User: The target is an HPt domain-containing protein from Alphaproteobacteria.

Target sequence: MISWRCREDSMMLELQDLVQRLEATGRQILETPTQLDLHRDLLQLIHQISVLARAPDLPLFLRSGAKDIETSAVRVARTLEAPASPDLAEIVREMQASLEALRSAIERGRA

Starting nanobody, numbered sequentially: DVQLVESGGGLVQPGGSLRLSCAASESDLSRFYSAWYRQGPGEQRELVAVIHPAGNTDYADSVKGRFTISRDNAKNMVYLLMSNLRPEDTAVYYCNRNDDGPWGQGTQVTVSS

Predicted structure:
């Protein structure tokens, strides 16, 4: 048990890494929304999380959580395409809520 | 700490409907996932439905198409609408969220003719 490794463990680690990277990207957007490469970086992370959101081997809770992150991250990415939106900070905070909820679920499962 | 109070259970005939409610006293539901679980006689507690912060939901295969989870953030309420109930749905239903807090008392649903 403790020594076993499988595709689910690999996906869990990948999901944790994506959550951390999306959290960091969200902080950068709040700090400097006009910074170059933020939109491209976010789209790359969205692509990666979207694969996990559709993985049949991922437990139901984690898969739907990944889909929730995808939903909120897409909203952030679309807001970054528009000229300075007054709602950007609120939309980024929605993404952070999706990330925090999933991180908490993962930590509970490992505790 | 968050207190979760389940209500709305009862005795219902097969094919009937019930709506369960879960009241949260001190939390912002849009920042947390919320979930319903159930435990039948002699069975382990199982996840039935989940709603995540951005509104995405999912369901156990056994209830998909018959149960709907929803929430009202202004009232700090989470609901489980159960339709086309079957005797196999007989269980104590519990709500829970992001924390490791204790389970509530639950609400009994009994489906029998």
């Amino acid at each position: 048990m403790i020594s076993w490794r499988c595709r689910e463990d690999s996906m869990m680690l990948e999901l944790q890494d994506l959550v951390q990277r999306l959290e960091a990207t969200g902080r950068q957007i709040l700090e400097t929304p006009t910074q170059l490469d933020l939109h491209r970086d976010l789209l790359q992370l969205i692509h990666q999380i979207s694969v996990l959101a559709r993985a049949p081997d991922l437990p139901l809770f984690l898969r739907s959580g990944a889909k929730d992150i995808e939903t909120s991250a897409v909203r952030v990415a679309r807001t970054l395409e528009a000229p300075a939106s007054p709602d950007l900070a609120e939309i980024v905070r929605e993404m952070q809520a999706s990330l925090e909820a999933l991180r908490s679920a993962i930590e509970r499962g490992r505790a | 700490d968050v207190q979760l109070v389940e209500s709305g259970g009862g005795l219902v005939q097969p094919g009937g409907s019930l709506r369960l409610s879960c009241a949260a006293s001190e939390s912002d539901l849009s920042r947390f996932y919320s979930a319903w679980y159930r435990q039948g006689p002699g069975e382990q507690r199982e996840l039935v439905a989940v709603i995540h912060p951005a509104g995405n939901t999912d369901y156990a295969d056994s209830v998909k198409g018959r149960f709907t989870i929803s929430r009202d953030n202004a009232k700090n309420m989470v609901y489980l609408l159960m339709s086309n109930l079957r005797p196999e749905d007989t269980a104590v239903y519990y709500c829970n969220r992001n924390d490791d807090g204790p389970w509530g008392q639950g609400t009994q649903v009994t489906v029998s003719s």

Model: All structures and binding outcomes here are computed predictions, and none comes from an experiment.

User: With the starting design as the reference, the first step is D99→G in the binder's CDR3. D99 only grazes the target's R108. What happens?

Model: The variant ranks worse, so D99 stays. G99 has no lasting contact with the target, and the binder's Y33 and N98 both lose touch with the target's A101. Glycine may loosen the loop enough to disturb nearby contacts.

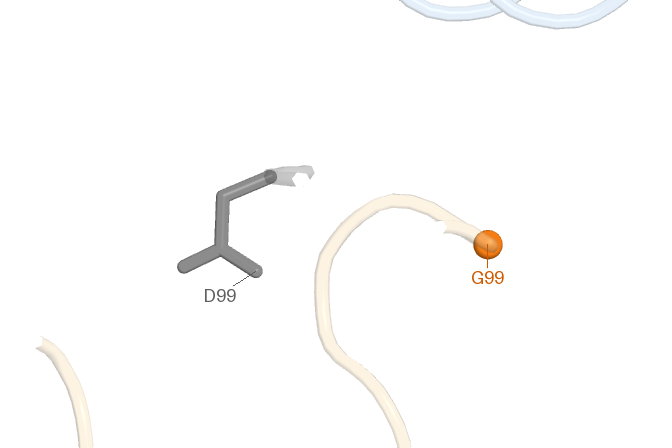
D99→G with the old binder overlaid on the new pose and no target residue in range; close-ups show the old side chain in gray, the new in orange and target residues in blue. Here and below, any dashes link polar atoms that lie close in one sampled model; the text counts only contacts that most of the models share.

User: In CDR2, V50 rests against the target's F61. How does V50→W fare?

Model: It is a far poorer predicted binder. No reliable binding pose emerges, so there are no new contacts to read. The large indole may not fit among the side chains that surround it in this design.

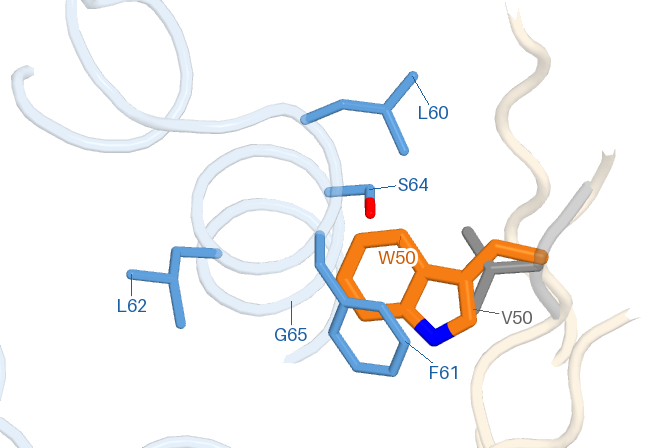
V50→W overlaid on the reference pose, with target residues L60, F61, L62, S64 and G65.

User: R31 in CDR1 lightly brushes the target's A97 and E100. What about R31→E?

Model: That ranks far worse, and the nanobody cannot be placed with confidence. The replacement turns a positive charge negative near the target's acidic E100, so repulsion is a plausible cause.

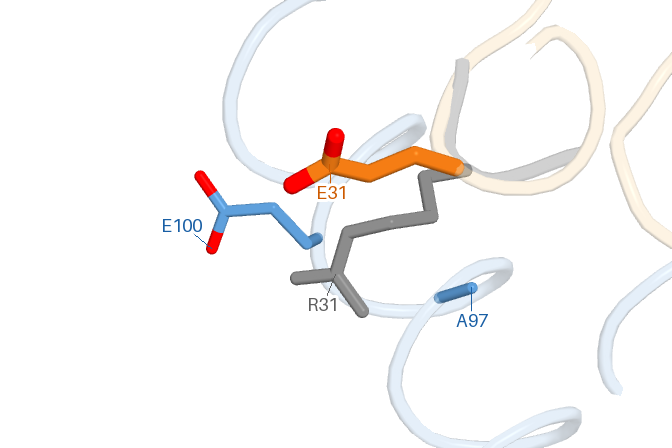
R31→E beside target residues A97 and E100.

User: What does A35→I do? This CDR1 alanine makes no consistent contact with the target.

Model: The design ranks far worse, with an uncertain pose. Lost contacts cannot explain this, since alanine has none to lose. A larger, branched side chain may crowd the binder residues that meet the target's F61.

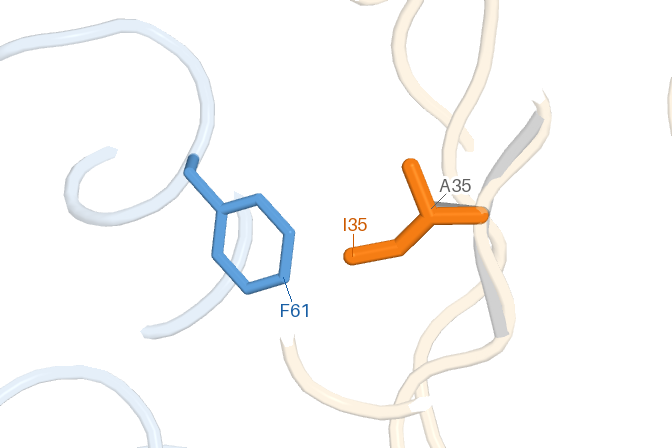
A35→I overlaid on the reference pose, near the target's F61.

User: Y33 in CDR1 lies against the target's F61, A101 and A105 and hydrogen-bonds to R108. How does Y33→W compare?

Model: Predicted binding is far poorer, and no dependable pose is found. Tryptophan is still aromatic, but it is bulkier and lacks the hydroxyl, so it probably cannot reproduce tyrosine's combination of nonpolar fit and polar contact.

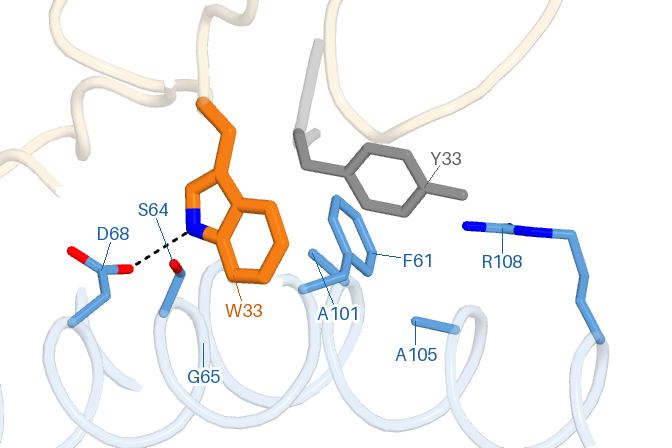
Y33→W among target residues F61, S64, G65, D68, A101, A105 and R108.

User: And Y33→R, at that same tyrosine beside F61, the two alanines and R108?

Model: It also ranks far worse and leaves the pose unresolved. Arginine would bring a positive charge to a largely nonpolar patch next to the target's own R108. Together, the two replacements suggest that this site favors tyrosine's particular shape and chemistry.

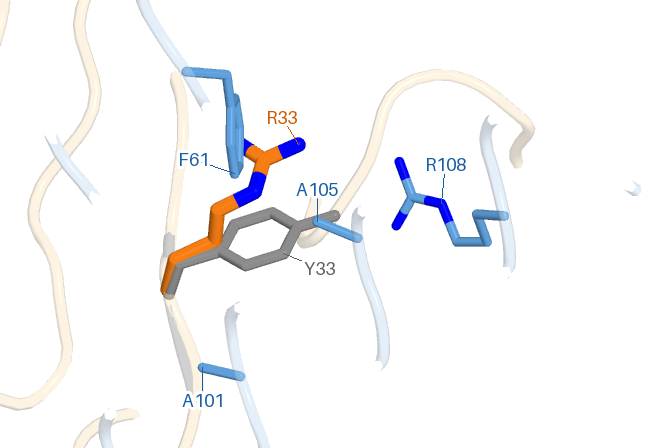
Y33→R overlaid on the reference pose, with target residues F61, A101, A105 and R108.

User: R97 in CDR3 has no persistent contact with the target. What comes of R97→L?

Model: The result is a poorer predicted binder. Leucine makes no regular contact either, but the binder's Y33 loses its contact with the target's A101. The effect looks indirect, perhaps because arginine helps hold the binding loops in position.

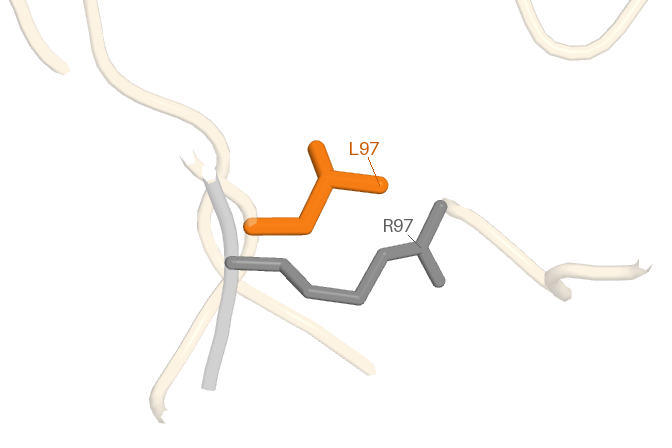
R97→L, with no target residue close enough to draw.

User: H52 in CDR2 touches the target's F61, S64, G65 and D68, with hydrogen bonds to S64 and the backbone of G65. What does H52→W give?

Model: This design ranks better and becomes the reference. W52 touches the same residues, keeps a hydrogen bond to S64 and reaches on to the target's A101 and L102, though the bond to G65 is gone. The larger ring probably fills the space between these helical stretches, where the tiny G65 leaves room. It buries more nonpolar surface while still offering a ring NH for hydrogen bonding.

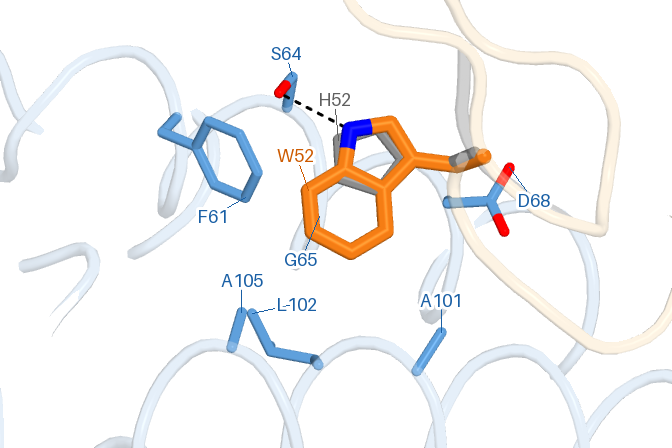
H52→W among target residues F61, S64, G65, D68, A101, L102 and A105.

User: In this reference, the backbone of N98 in CDR3 hydrogen-bonds to the target's R108. Does N98→Q change anything?

Model: The ranking is about level, so N98 remains. The longer glutamine leans on the target's A101 and S104, and the bond to R108 disappears. One modest interaction seems to be traded for another.

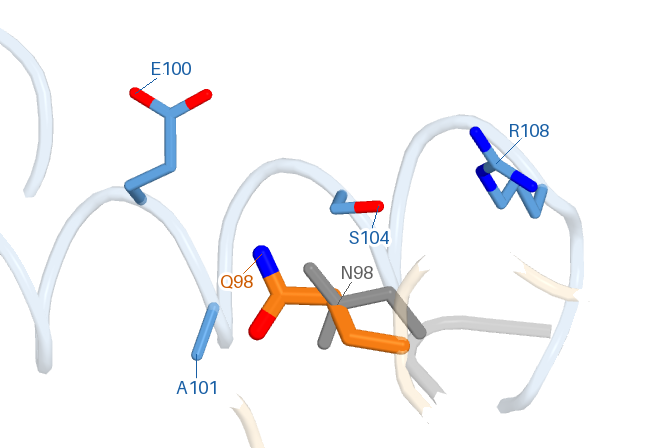
N98→Q with target residues E100, A101, S104 and R108.

User: P53 in CDR2 sits against the target's A97, S98 and A101. How about P53→I?

Model: It ranks worse. I53 still touches A97 and S98 and adds a backbone hydrogen bond to the target's D68, but it loses A101, while the binder's Y33 loses A105. Proline's compact, rigid ring probably suits this close approach to the helix better than a branched chain does.

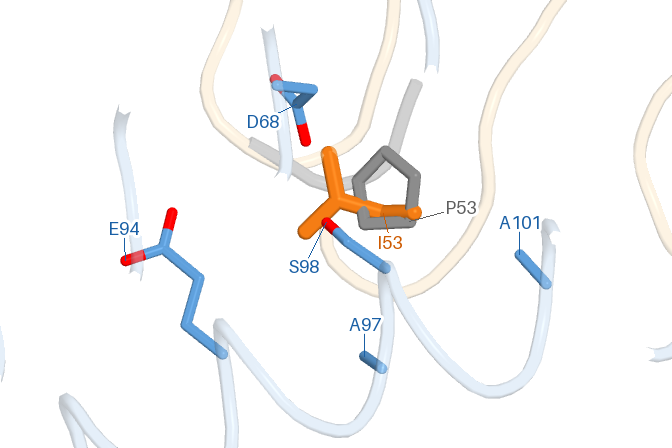
P53→I with target residues D68, E94, A97, S98 and A101.

User: Y59 in CDR2 makes only glancing contact with the target's L60. What is the effect of Y59→S?

Model: Predicted binding is essentially unchanged, and Y59 is kept. Serine skims L60 just as tyrosine does, which suggests that the aromatic ring contributes little to the interface.

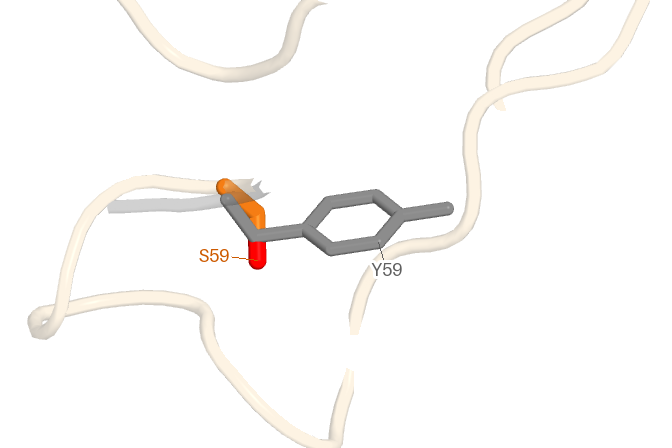
Y59→S, with no target residue near enough to be shown.

User: N56 in CDR2 contacts the target's K67 and D68. It hydrogen-bonds to D68 and T71, and its backbone bonds to D68 too. What happens with N56→R?

Model: The two designs rank about the same, so the reference holds. R56 keeps the contacts with K67 and D68 and the backbone bond, but loses the side-chain hydrogen bonds and brings a positive charge close to K67. Elsewhere, the binder's D58 gains a hydrogen bond to the target's S64. These changes may offset each other, or the retained backbone bond may be what matters most.

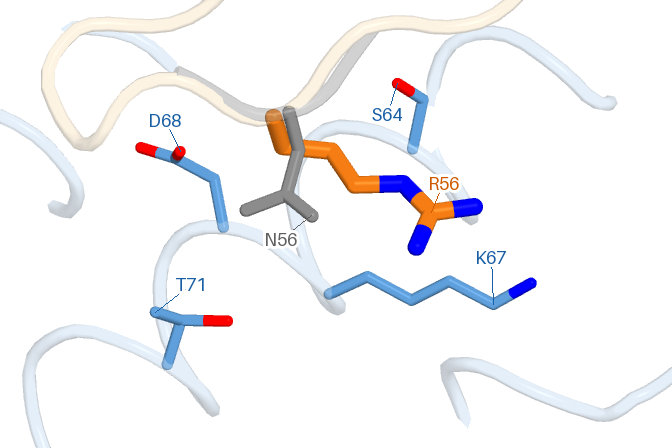
N56→R beside target residues S64, K67, D68 and T71.

User: Back at Y59, with its faint contact to the target's L60, what does Y59→K do?

Model: It makes no appreciable difference to the ranking and is not carried forward. Lysine, too, only brushes L60. With aromatic, small polar and positively charged residues performing alike, this position appears permissive.

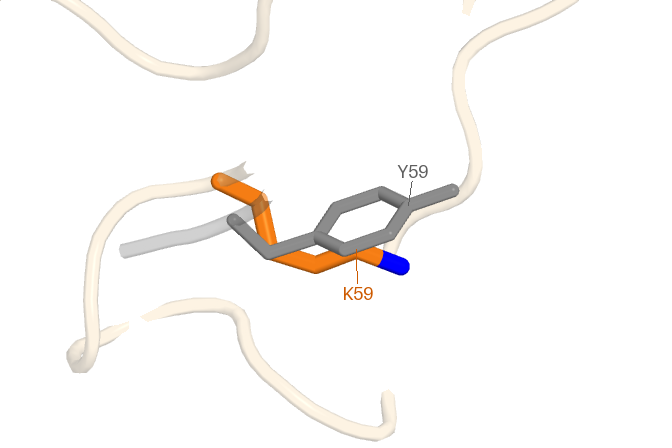
Y59→K, with no target residue within drawing range.

User: The backbone of G55 in CDR2 hydrogen-bonds to the target's D68. How does G55→A turn out?

Model: It ranks on a par with the reference, which keeps glycine. A55 makes the same backbone bond. That interaction needs no side chain, and the loop apparently has room for a methyl group.

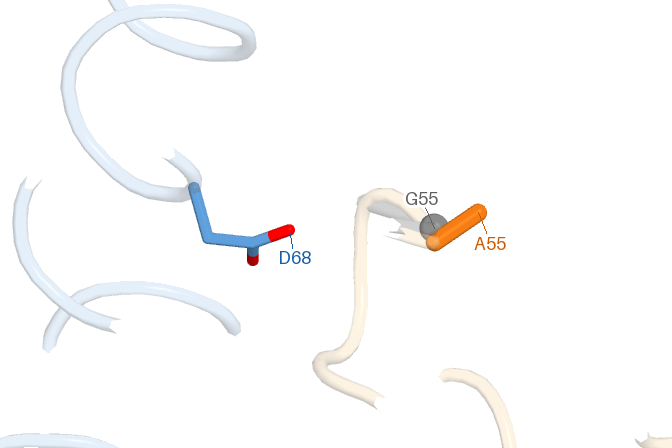
G55→A next to the target's D68.

User: V50 still rests on the target's F61. What does V50→W do with W52 present?

Model: Here it ranks better, and the reference now carries V50→W/H52→W. W50 covers both L60 and F61 and hydrogen-bonds to S64, while the binder's D58 loses its contact with that serine. The indole seems well matched to a hydrophobic patch with a hydroxyl at its edge.

The same replacement ranks far worse beside H52, so its value depends on position 52. W52 may anchor the nanobody in a way that accommodates the second ring, though the contacts do not establish the mechanism.

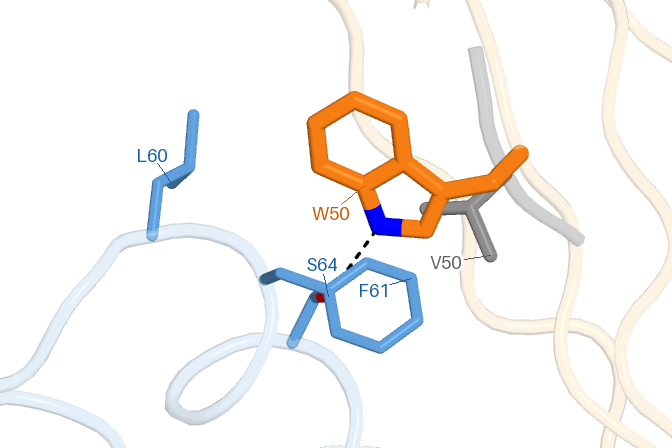
V50→W with target residues L60, F61 and S64.

User: What about N56→S, given asparagine's contact with the target's K67 and its hydrogen bonds to D68 and T71?

Model: This is a comparable predicted binder, and N56 stays. Serine gives up K67 and T71 but touches D68, keeps its backbone bond to it, and hydrogen-bonds to both its side chain and its backbone. The binder's D99 also loses a salt bridge with the target's R110. Asparagine, arginine and serine all preserve the backbone bond to D68, which may explain the tolerance here.

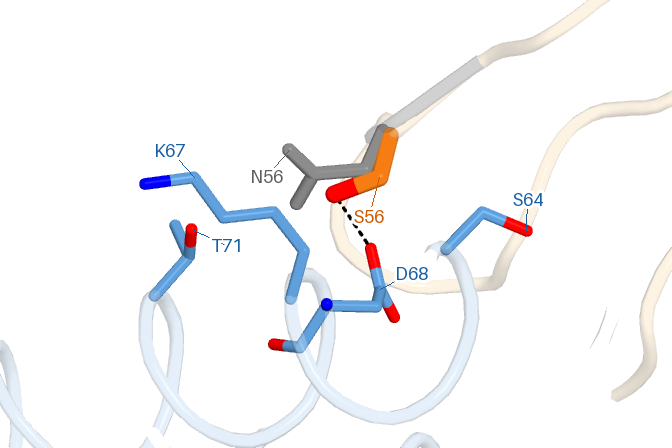
N56→S beside target residues S64, K67, D68 and T71.

User: P53 still lies against the target's A97, S98 and A101. How does P53→H compare?

Model: The variant ranks far worse. H53 touches the target's E94, A97 and S98, hydrogen-bonds to E94 and makes a backbone bond to D68, while the binder's Y37 picks up the target's R110. Like isoleucine, however, histidine loses A101. The added polar contacts apparently cannot make up for proline's close fit or its shaping of the loop.

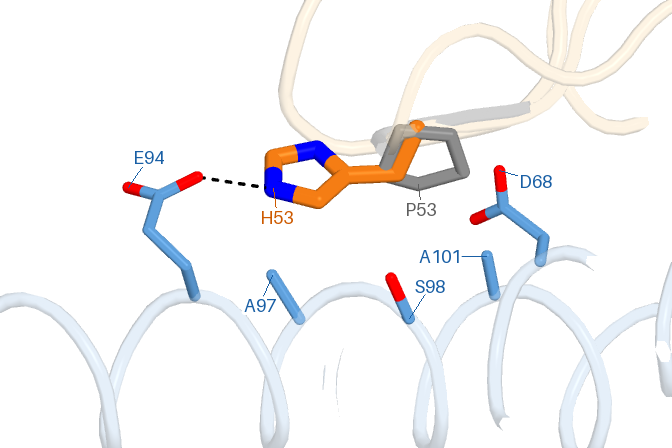
P53→H with target residues D68, E94, A97, S98 and A101.

User: In the current reference, D99 forms a salt bridge with the target's R110. What does D99→G do in this setting?

Model: It yields a better predicted binder and becomes the reference. G99 only skims the target's R110 and A111, so the salt bridge is gone. The binder's Y33 gains a hydrogen bond to R108 and loses contact with A105. Glycine's flexibility may unsettle the starting interface, where it ranks worse, yet allow a useful adjustment once both tryptophans are in place. The contacts alone do not settle the reason.

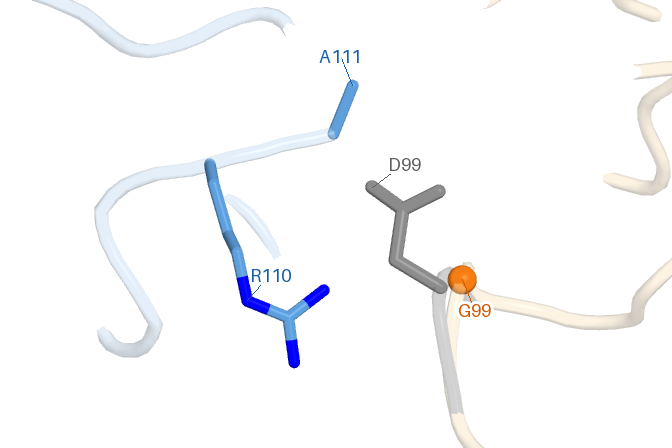
D99→G near target residues R110 and A111.

User: Which design is best overall, and what does this target want from a binder?

Model: The best carries V50→W/H52→W/D99→G. It ranks far better than the start, and its interface is predicted with confidence.

Final sequence: DVQLVESGGGLVQPGGSLRLSCAASESDLSRFYSAWYRQGPGEQRELVAWIWPAGNTDYADSVKGRFTISRDNAKNMVYLLMSNLRPEDTAVYYCNRNGDGPWGQGTQVTVSS

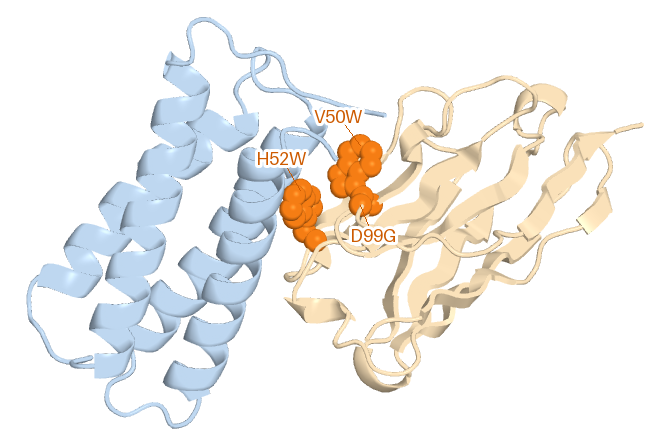
The whole final complex, with the target in pale blue, the binder in pale orange and the side chains that differ from the start as orange spheres.

The predictions favor an aromatic cluster around the target's F61. Tryptophan at binder position 52 reaches across to A101 and L102, tryptophan at 50 covers L60, and both hydrogen-bond to S64. Tyrosine at 33 touches F61 and A111 and bonds to R108, while the framework's L47 adds nonpolar contact with I2 and F61.

Around that core, they favor a compact proline at 53 against the target's A97, S98 and A101, and a backbone at 54 to 56 that hydrogen-bonds to D68. Arginine at 31 supplies a positive charge that pairs with E100 in the final design, and N98 makes polar contacts with S104 and R108. Positions 55, 56, 59 and 98 tolerate the replacements tried without gaining from them.

The predictions argue against glutamate at 31, tryptophan or arginine at 33, isoleucine at 35, isoleucine or histidine at 53, and leucine at 97, although those at 31, 33, 35 and 97 are assessed only in the starting design. Context matters: W50 is favored only alongside W52, and G99 ranks worse in the starting design but better with both tryptophans present.